Side-chain changes in a minibinder against a DUF4325 protein

The site on the DUF4325 domain-containing protein from Candidatus Altarchaeales posed a mixed chemical problem: nonpolar side chains lay among charged and polar ones, spread over helices and loops. A binder had to cover the former while leaving the latter with partners or access to water. All structures and outcomes were computed, and none was checked by experiment.

Target sequence: MKEINVSIFQILKRDIGGYRHEIQYIRNTIEEKMQSAKENVKVINVDFKEITLVTHSFADEIFSVKEGFEKQNKKVEFINMNDDVRKMIEIIHRRRPYILKNREEAISKHTYPDADKIIRVVAN

Starting 64-residue binder: MPKTLQERANEAADLFEEATANATYAEAMALSDELFERLSREPGEEFMEALDINPRFHRMFFEP

Predicted complex (target, then binder):
């Protein structure tokens, strides 16, 4: 059985997985490793070693990557998660039906004004 | 007197709670994402310190 390993820390160079767009780098790395493999890859290990925290949005998007490759009959495993990361992944897994139901309306007319207000308070 | 970092983090958490009181989970995530992106983009020494010292501020980004 052919498997590949993808290190989140080596891709991000940081111990926090925070941005939804960073997941595209991880997805790209998985695809590159699968294409360069001499055999058909069946198992993809996503390695959280040295990742101390993830935001809920990072966890949501990495779970979408897992589901996407599983539709291609690949097994995706999240390995070496610390307790905090594991808890976030489990919470997102449990909540995904509700998250998917509301995904297209996530940004509201209040999102940016509220963010501006909060950032101003943090800065002053 | 200038506000301490702890006071500013608590005020940010108050505003976040007000903003998300009637929000869907997806809407709260969107606000959290916008805040994380903007607050972490600069050399974010105060942002990282606020995360370390203020559990309410920490929960805005790392606990649903």
């Amino acid at each position: 059985m052919k498997e590949i390993n993808v290190s989140i820390f080596q891709i991000l160079k940081r111990d926090i997985g925070g941005y939804r767009h960073e997941i595209q780098y991880i997805r790209n790395t998985i695809e590159e490793k699968m294409q360069s493999a001499k055999e058909n890859v069946k198992v993809i290990n996503v390695d959280f070693k040295e990742i101390t925290l993830v935001t809920h949005s990072f966890a949501d998007e990495i779970f979408s990557v897992k589901e996407g490759f599983e539709k291609q009959n690949k097994k995706v495993e999240f390995i070496n998660m610390n307790d905090d990361v594991r808890k976030m992944i489990e919470i997102i897994h449990r909540r995904r039906p509700y998250i998917l139901k509301n995904r297209e309306e996530a940004i509201s007319k209040h999102t940016y004004p509220d963010a501006d207000k909060i950032i101003r308070v943090v800065a002053n | 007197m200038p506000k301490t970092l702890q006071e500013r983090a608590n005020e940010a958490a108050d505003l976040f709670e007000e903003a998300t009181a009637n929000a869907t989970y997806a809407e709260a995530m969107a606000l959290s994402d916008e805040l994380f992106e903007r607050l972490s983009r600069e050399p974010g020494e105060e942002f990282m310190e606020a995360l370390d010292i203020n559990p309410r501020f920490h929960r805005m980004f790392f606990e649903p």

Each variant was made from the reference, the best design up to that point, and compared with it. All changes were in the binder.

1. L35K replaced a helix 2 leucine that lay against target A115, I118 and I119. It was predicted to destabilize the complex severely. No reliable binding pose emerged, probably because lysine brought a charge into a nonpolar patch.

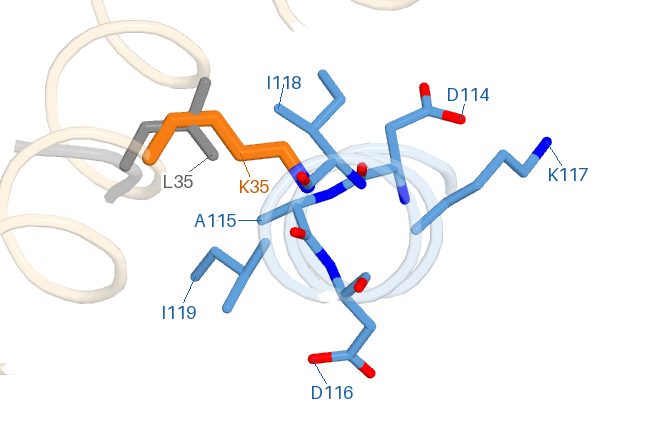
L35K overlaid on the reference pose near target A115, I118 and I119, with the old side chain gray, the new one orange and target residues blue. These views use one predicted model apiece and draw its polar contacts as dashes; only those that persist from model to model count as bonds in the text.

2. A26L and E37R altered helix 2, where A26 grazed target N102 and A106, and E37 grazed target Y19. The pair was computed to be favorable and entered the reference. L26 nestled against target Y98, I99, N102 and A106, and binder H58 gained contact with target L53, while R37 remained peripheral. Leucine plausibly filled space that alanine had left, although neither change was tested alone.

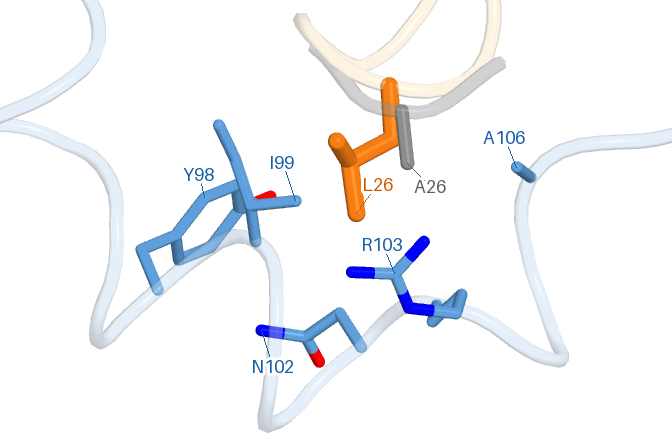
A26L beside target Y98, I99, N102 and A106.

3. Y25R and F62Q replaced a helix 2 tyrosine touching target R95 and I99 and a helix 4 phenylalanine touching target I16, L53, V54 and T55. Together they were expected to hurt binding greatly. The binder could not be placed with confidence, suggesting that one or both rings supplied important packing.

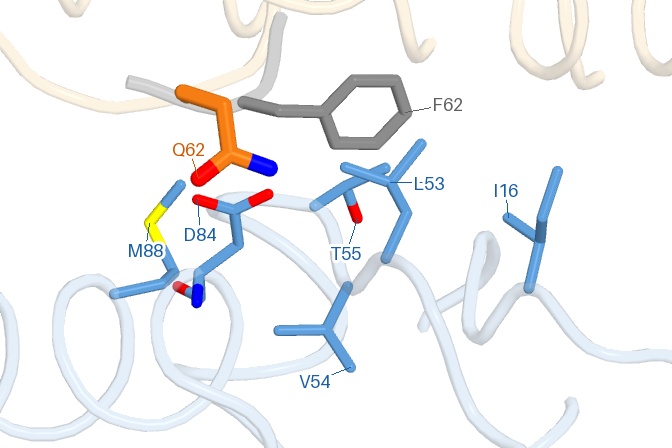
F62Q near target I16, L53, V54 and T55.

4. A30G and E34D shortened two helix 2 residues, the first contacting target A106 and I107, the second target Y112 and A115. The computed effect was highly unfavorable. No dependable pose was found, perhaps because glycine and aspartate both support helices poorly.

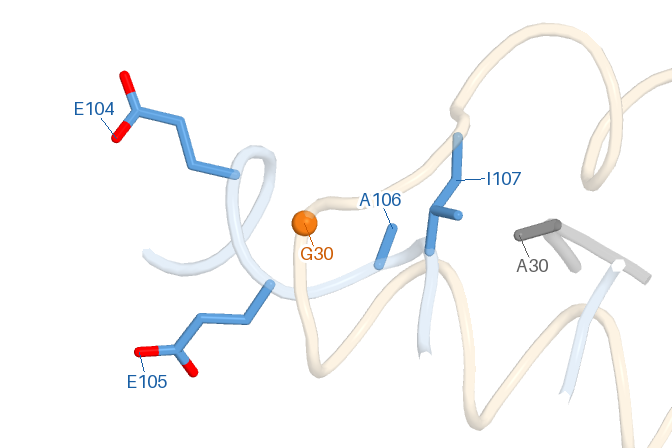
A30G overlaid on the reference pose near target A106 and I107.

5. Y25E and A30L changed the tyrosine on target R95 and I99 and the alanine on target A106 and I107. This variant was predicted to destabilize the complex. E25 formed a salt bridge with target R95 but lost I99, while L30 kept alanine's partners. An exposed ion pair may have been a poor trade for aromatic packing, though the bulkier L30 could also have contributed.

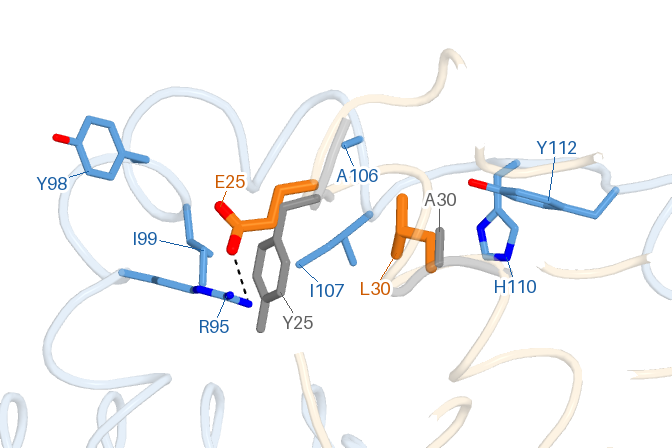
Y25E and A30L with target R95, I99, A106 and I107.

6. A12W and F16A redistributed bulk along helix 1, where A12 only brushed target I118, V121 and V122, and F16 rested on I118. The combination was computed to be very unfavorable and gave no credible pose. Tryptophan may have crowded the target helix, or alanine may have left a gap.

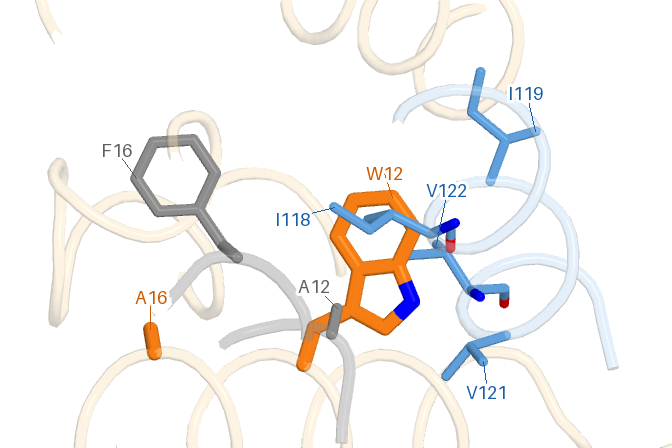
A12W and F16A overlaid on the reference pose near target I118, V121 and V122.

7. F16M and P64L replaced the phenylalanine on target I118 and the terminal proline on target I91. They were predicted to stabilize the complex substantially, and both were carried forward. M16 retained target I118, while L64 lay against target H56 and hydrogen-bonded to it through its own backbone. Binder Y25 also gained a hydrogen bond to H56, and binder E27 and M29 reached target K109 and S57, respectively, although binder A30 and S40 lost contacts. Removing proline frees a backbone NH and may have let the terminus settle, but its share of the gain was not isolated.

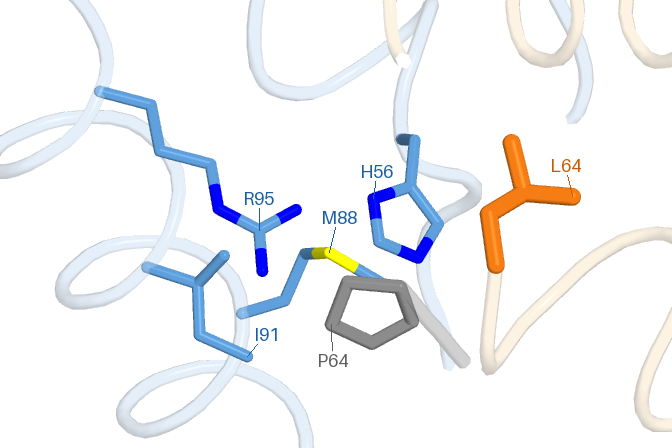
P64L near target H56, M88 and I91.

8. L26F enlarged the leucine seated among target Y98, I99, N102 and A106. This single change was expected to hurt badly. F26 kept only I99 and A106 of those partners, and binder Y25 lost its hydrogen bond to target H56. The rigid ring apparently fitted poorly and disturbed its neighbors.

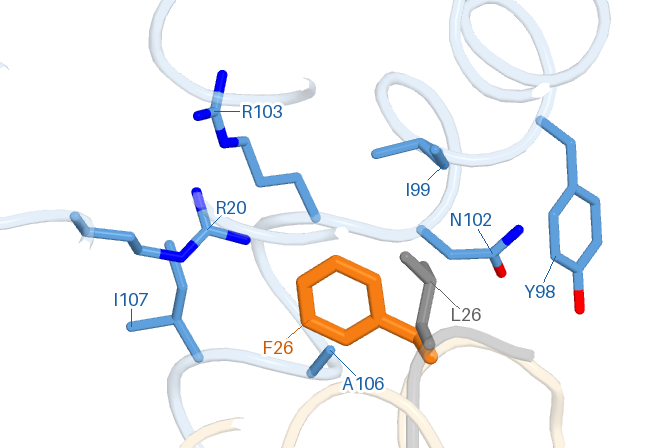
L26F among target Y98, I99, N102 and A106.

9. A9L enlarged a helix 1 residue with no persistent target contact. The change was computed to be unfavorable. L9 merely grazed target V122, while binder P43 lost that residue and binder D33 lost its hydrogen bond to the target R20 backbone. The added bulk may have nudged the binder out of position.

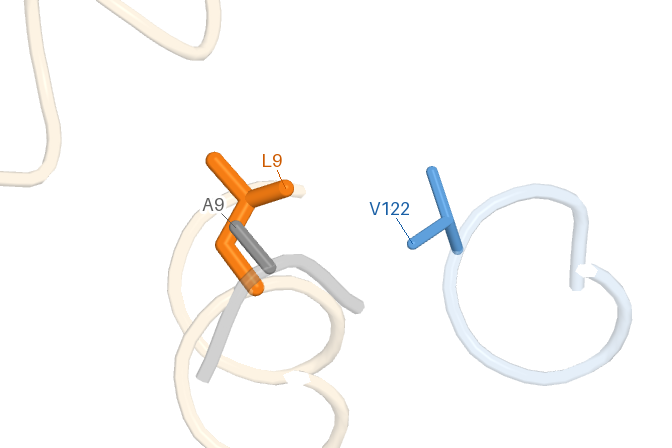
A9L beside target V122.

10. Y25M and R38K altered two helix 2 residues: Y25 hydrogen-bonded to target H56 and touched R95 and I99, while R38 formed a salt bridge with target D116 and touched I119. Marked destabilization was predicted. M25 contacted target R95 and Y98 without the hydrogen bond, and K38 kept target I119 without the salt bridge. Either polar loss could have been responsible.

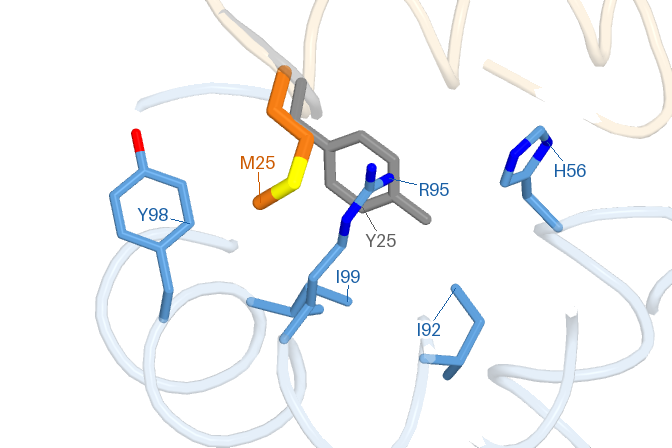
Y25M with target H56, R95, Y98 and I99.

11. D33S and L35V shortened a helix 2 aspartate, hydrogen-bonded to target S57 and the R20 backbone, and the leucine on target A115, I118 and I119. The pair was expected to hurt severely. No trustworthy pose resulted, possibly because the shorter side chains could not reach their partners.

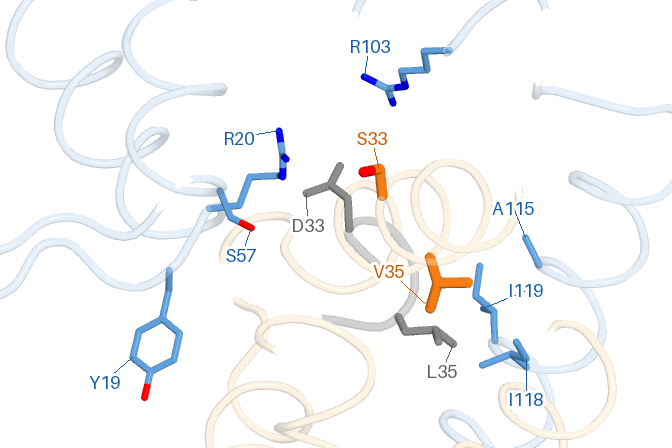
D33S and L35V with target R20, S57, A115, I118 and I119.

12. L39I moved the branch point of a helix 2 side chain that touched target I119 and V122. It was predicted to destabilize the complex. I39 held only I119, and binder P43 also lost target V122. Since the two isomers are similarly nonpolar, shape was the likely cause.

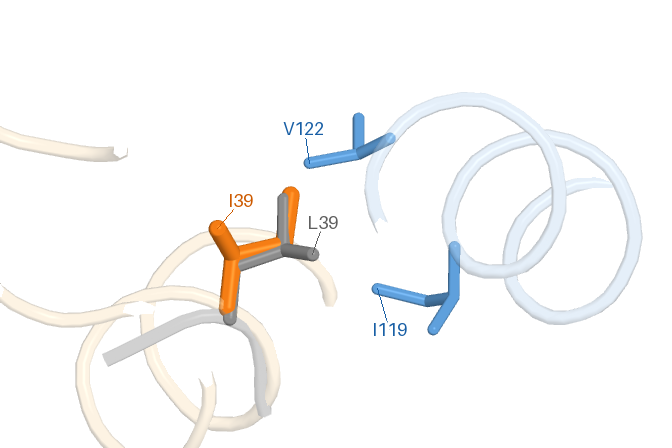
L39I beside target I119 and V122.

13. L26P and L31M replaced two helix 2 leucines, one on target Y98, I99, N102 and A106, the other on target H110, D114 and A115. The result was computed to be strongly unfavorable. P26 retained only target Y98, and M31 lay against target H110 and Y112. Proline probably sacrificed packing and may have strained the helix, though its effect could not be separated from methionine's.

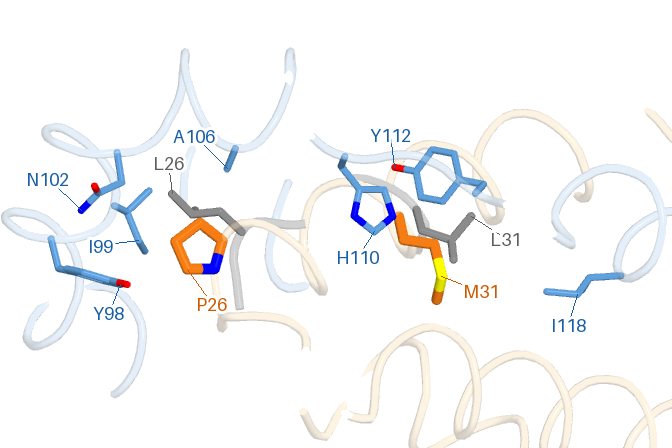
L26P and L31M with target Y98, I99, H110 and Y112.

14. L26A and H58Y trimmed the leucine on target Y98, I99, N102 and A106 and replaced a helix 4 histidine that skimmed target L53. Together they were expected to hurt considerably. Y58 made fuller contact with target L53, but A26 reached only target N102. This was consistent with leucine best filling position 26, although a cost from tyrosine was not excluded.

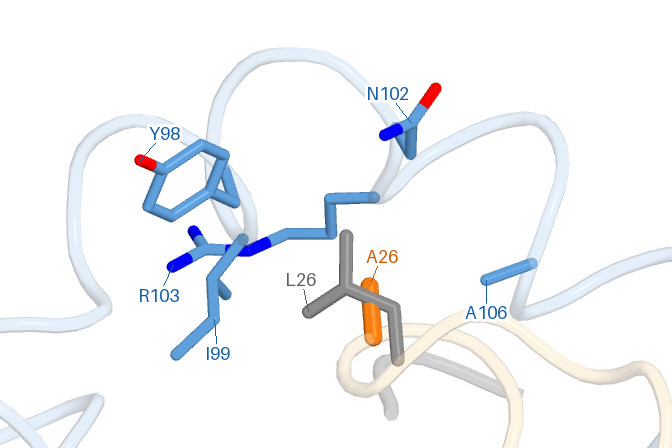
L26A among target Y98, I99, N102 and A106.

15. L15F and R38L changed a helix 1 leucine on target K117, I118 and V121 and the arginine paired with target D116. The prediction was a large destabilization. F15 shifted to target D114 and I118, and binder M16 and A19 lost their contacts there. L38 kept target I119 but could form no salt bridge. Crowding by the ring, the missing charge, or both may have mattered.

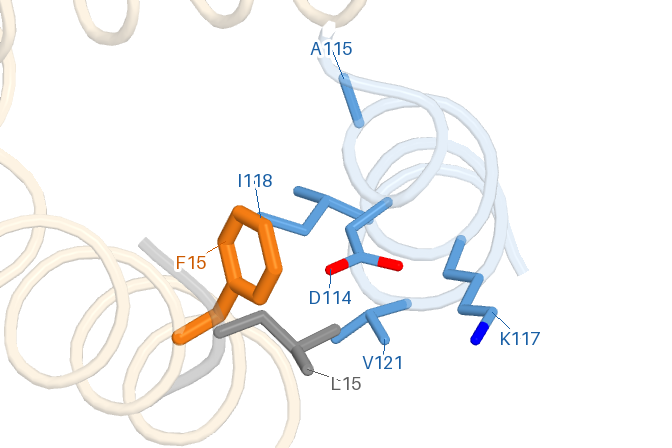
L15F near target D114, K117, I118 and V121.

16. L31T and R37L replaced the leucine on target H110, D114 and A115 and the arginine then resting on target Y19. This variant was computed to be very unfavorable. T31 hydrogen-bonded to target H110 but gave up leucine's packing, while L37 still touched target Y19. The new bond may not have repaid the lost nonpolar contact.

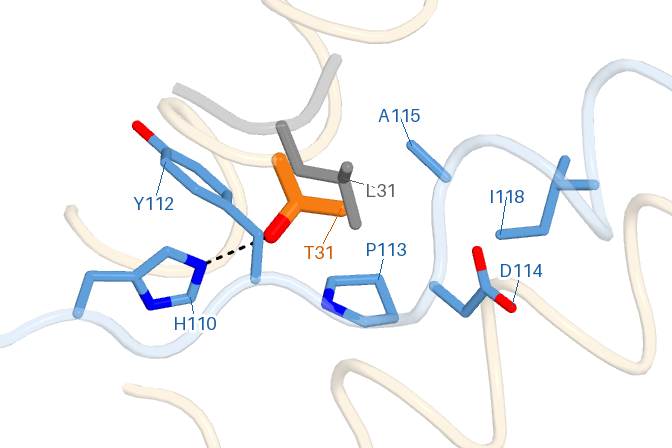
L31T near target H110, D114 and A115.

17. D52K reversed the charge of a helix 3 residue that had no lasting contact with the target. It was expected to help and was kept. K52 also stayed off the target, but binder D33 gained packing against target Y19 and R20, and the binder F62 backbone gained a hydrogen bond to target H56. Direct contacts did not explain the benefit; an indirect electrostatic or structural effect was possible.

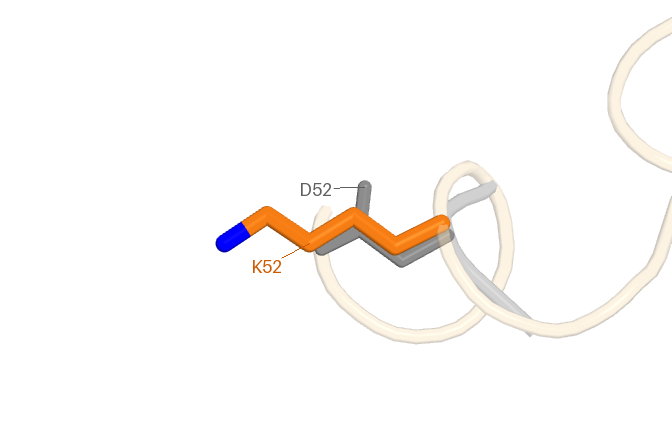
D52K, with no target residue close enough to be drawn.

The best design combined F16M, A26L, E37R, D52K and P64L. Its interface was modelled with confidence and predicted to be far more favorable than that of the starting binder.

Final sequence: MPKTLQERANEAADLMEEATANATYLEAMALSDELFRRLSREPGEEFMEALKINPRFHRMFFEL

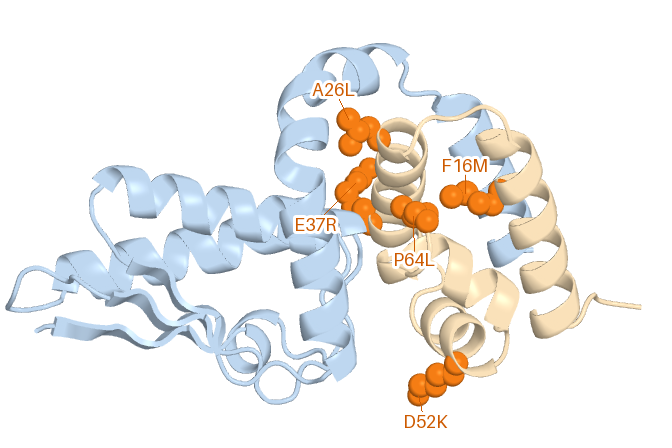
The final complex, with the target pale blue, the binder pale orange and side chains that differ from the start as orange spheres.

Overall, the predictions favored an interface carried by binder helix 2, with leucine at position 26 against target Y98, I99, N102 and A106, and leucines at 35 and 39 along target A115, I118, I119 and V122. Paired changes gave less direct support for leucines at 15 and 31, an aromatic ring at 62 over target I16 and L53 to T55, and specific polar partners: Y25 for target H56, D33 for target R20 and S57, and R38 for target D116. The models also preferred methionine at 16 together with a terminal leucine whose backbone reached target H56, and lysine at the noncontacting position 52.

They disfavored lysine at 35, phenylalanine at 26, isoleucine at 39 and added bulk at 9, as well as combinations that shortened helix 2 contact residues or put glycine or proline in that helix. Side-chain shape appeared to matter alongside nonpolar character, and variants that gained a salt bridge or hydrogen bond at position 25 or 31 at the expense of that residue's packing were predicted to bind less well.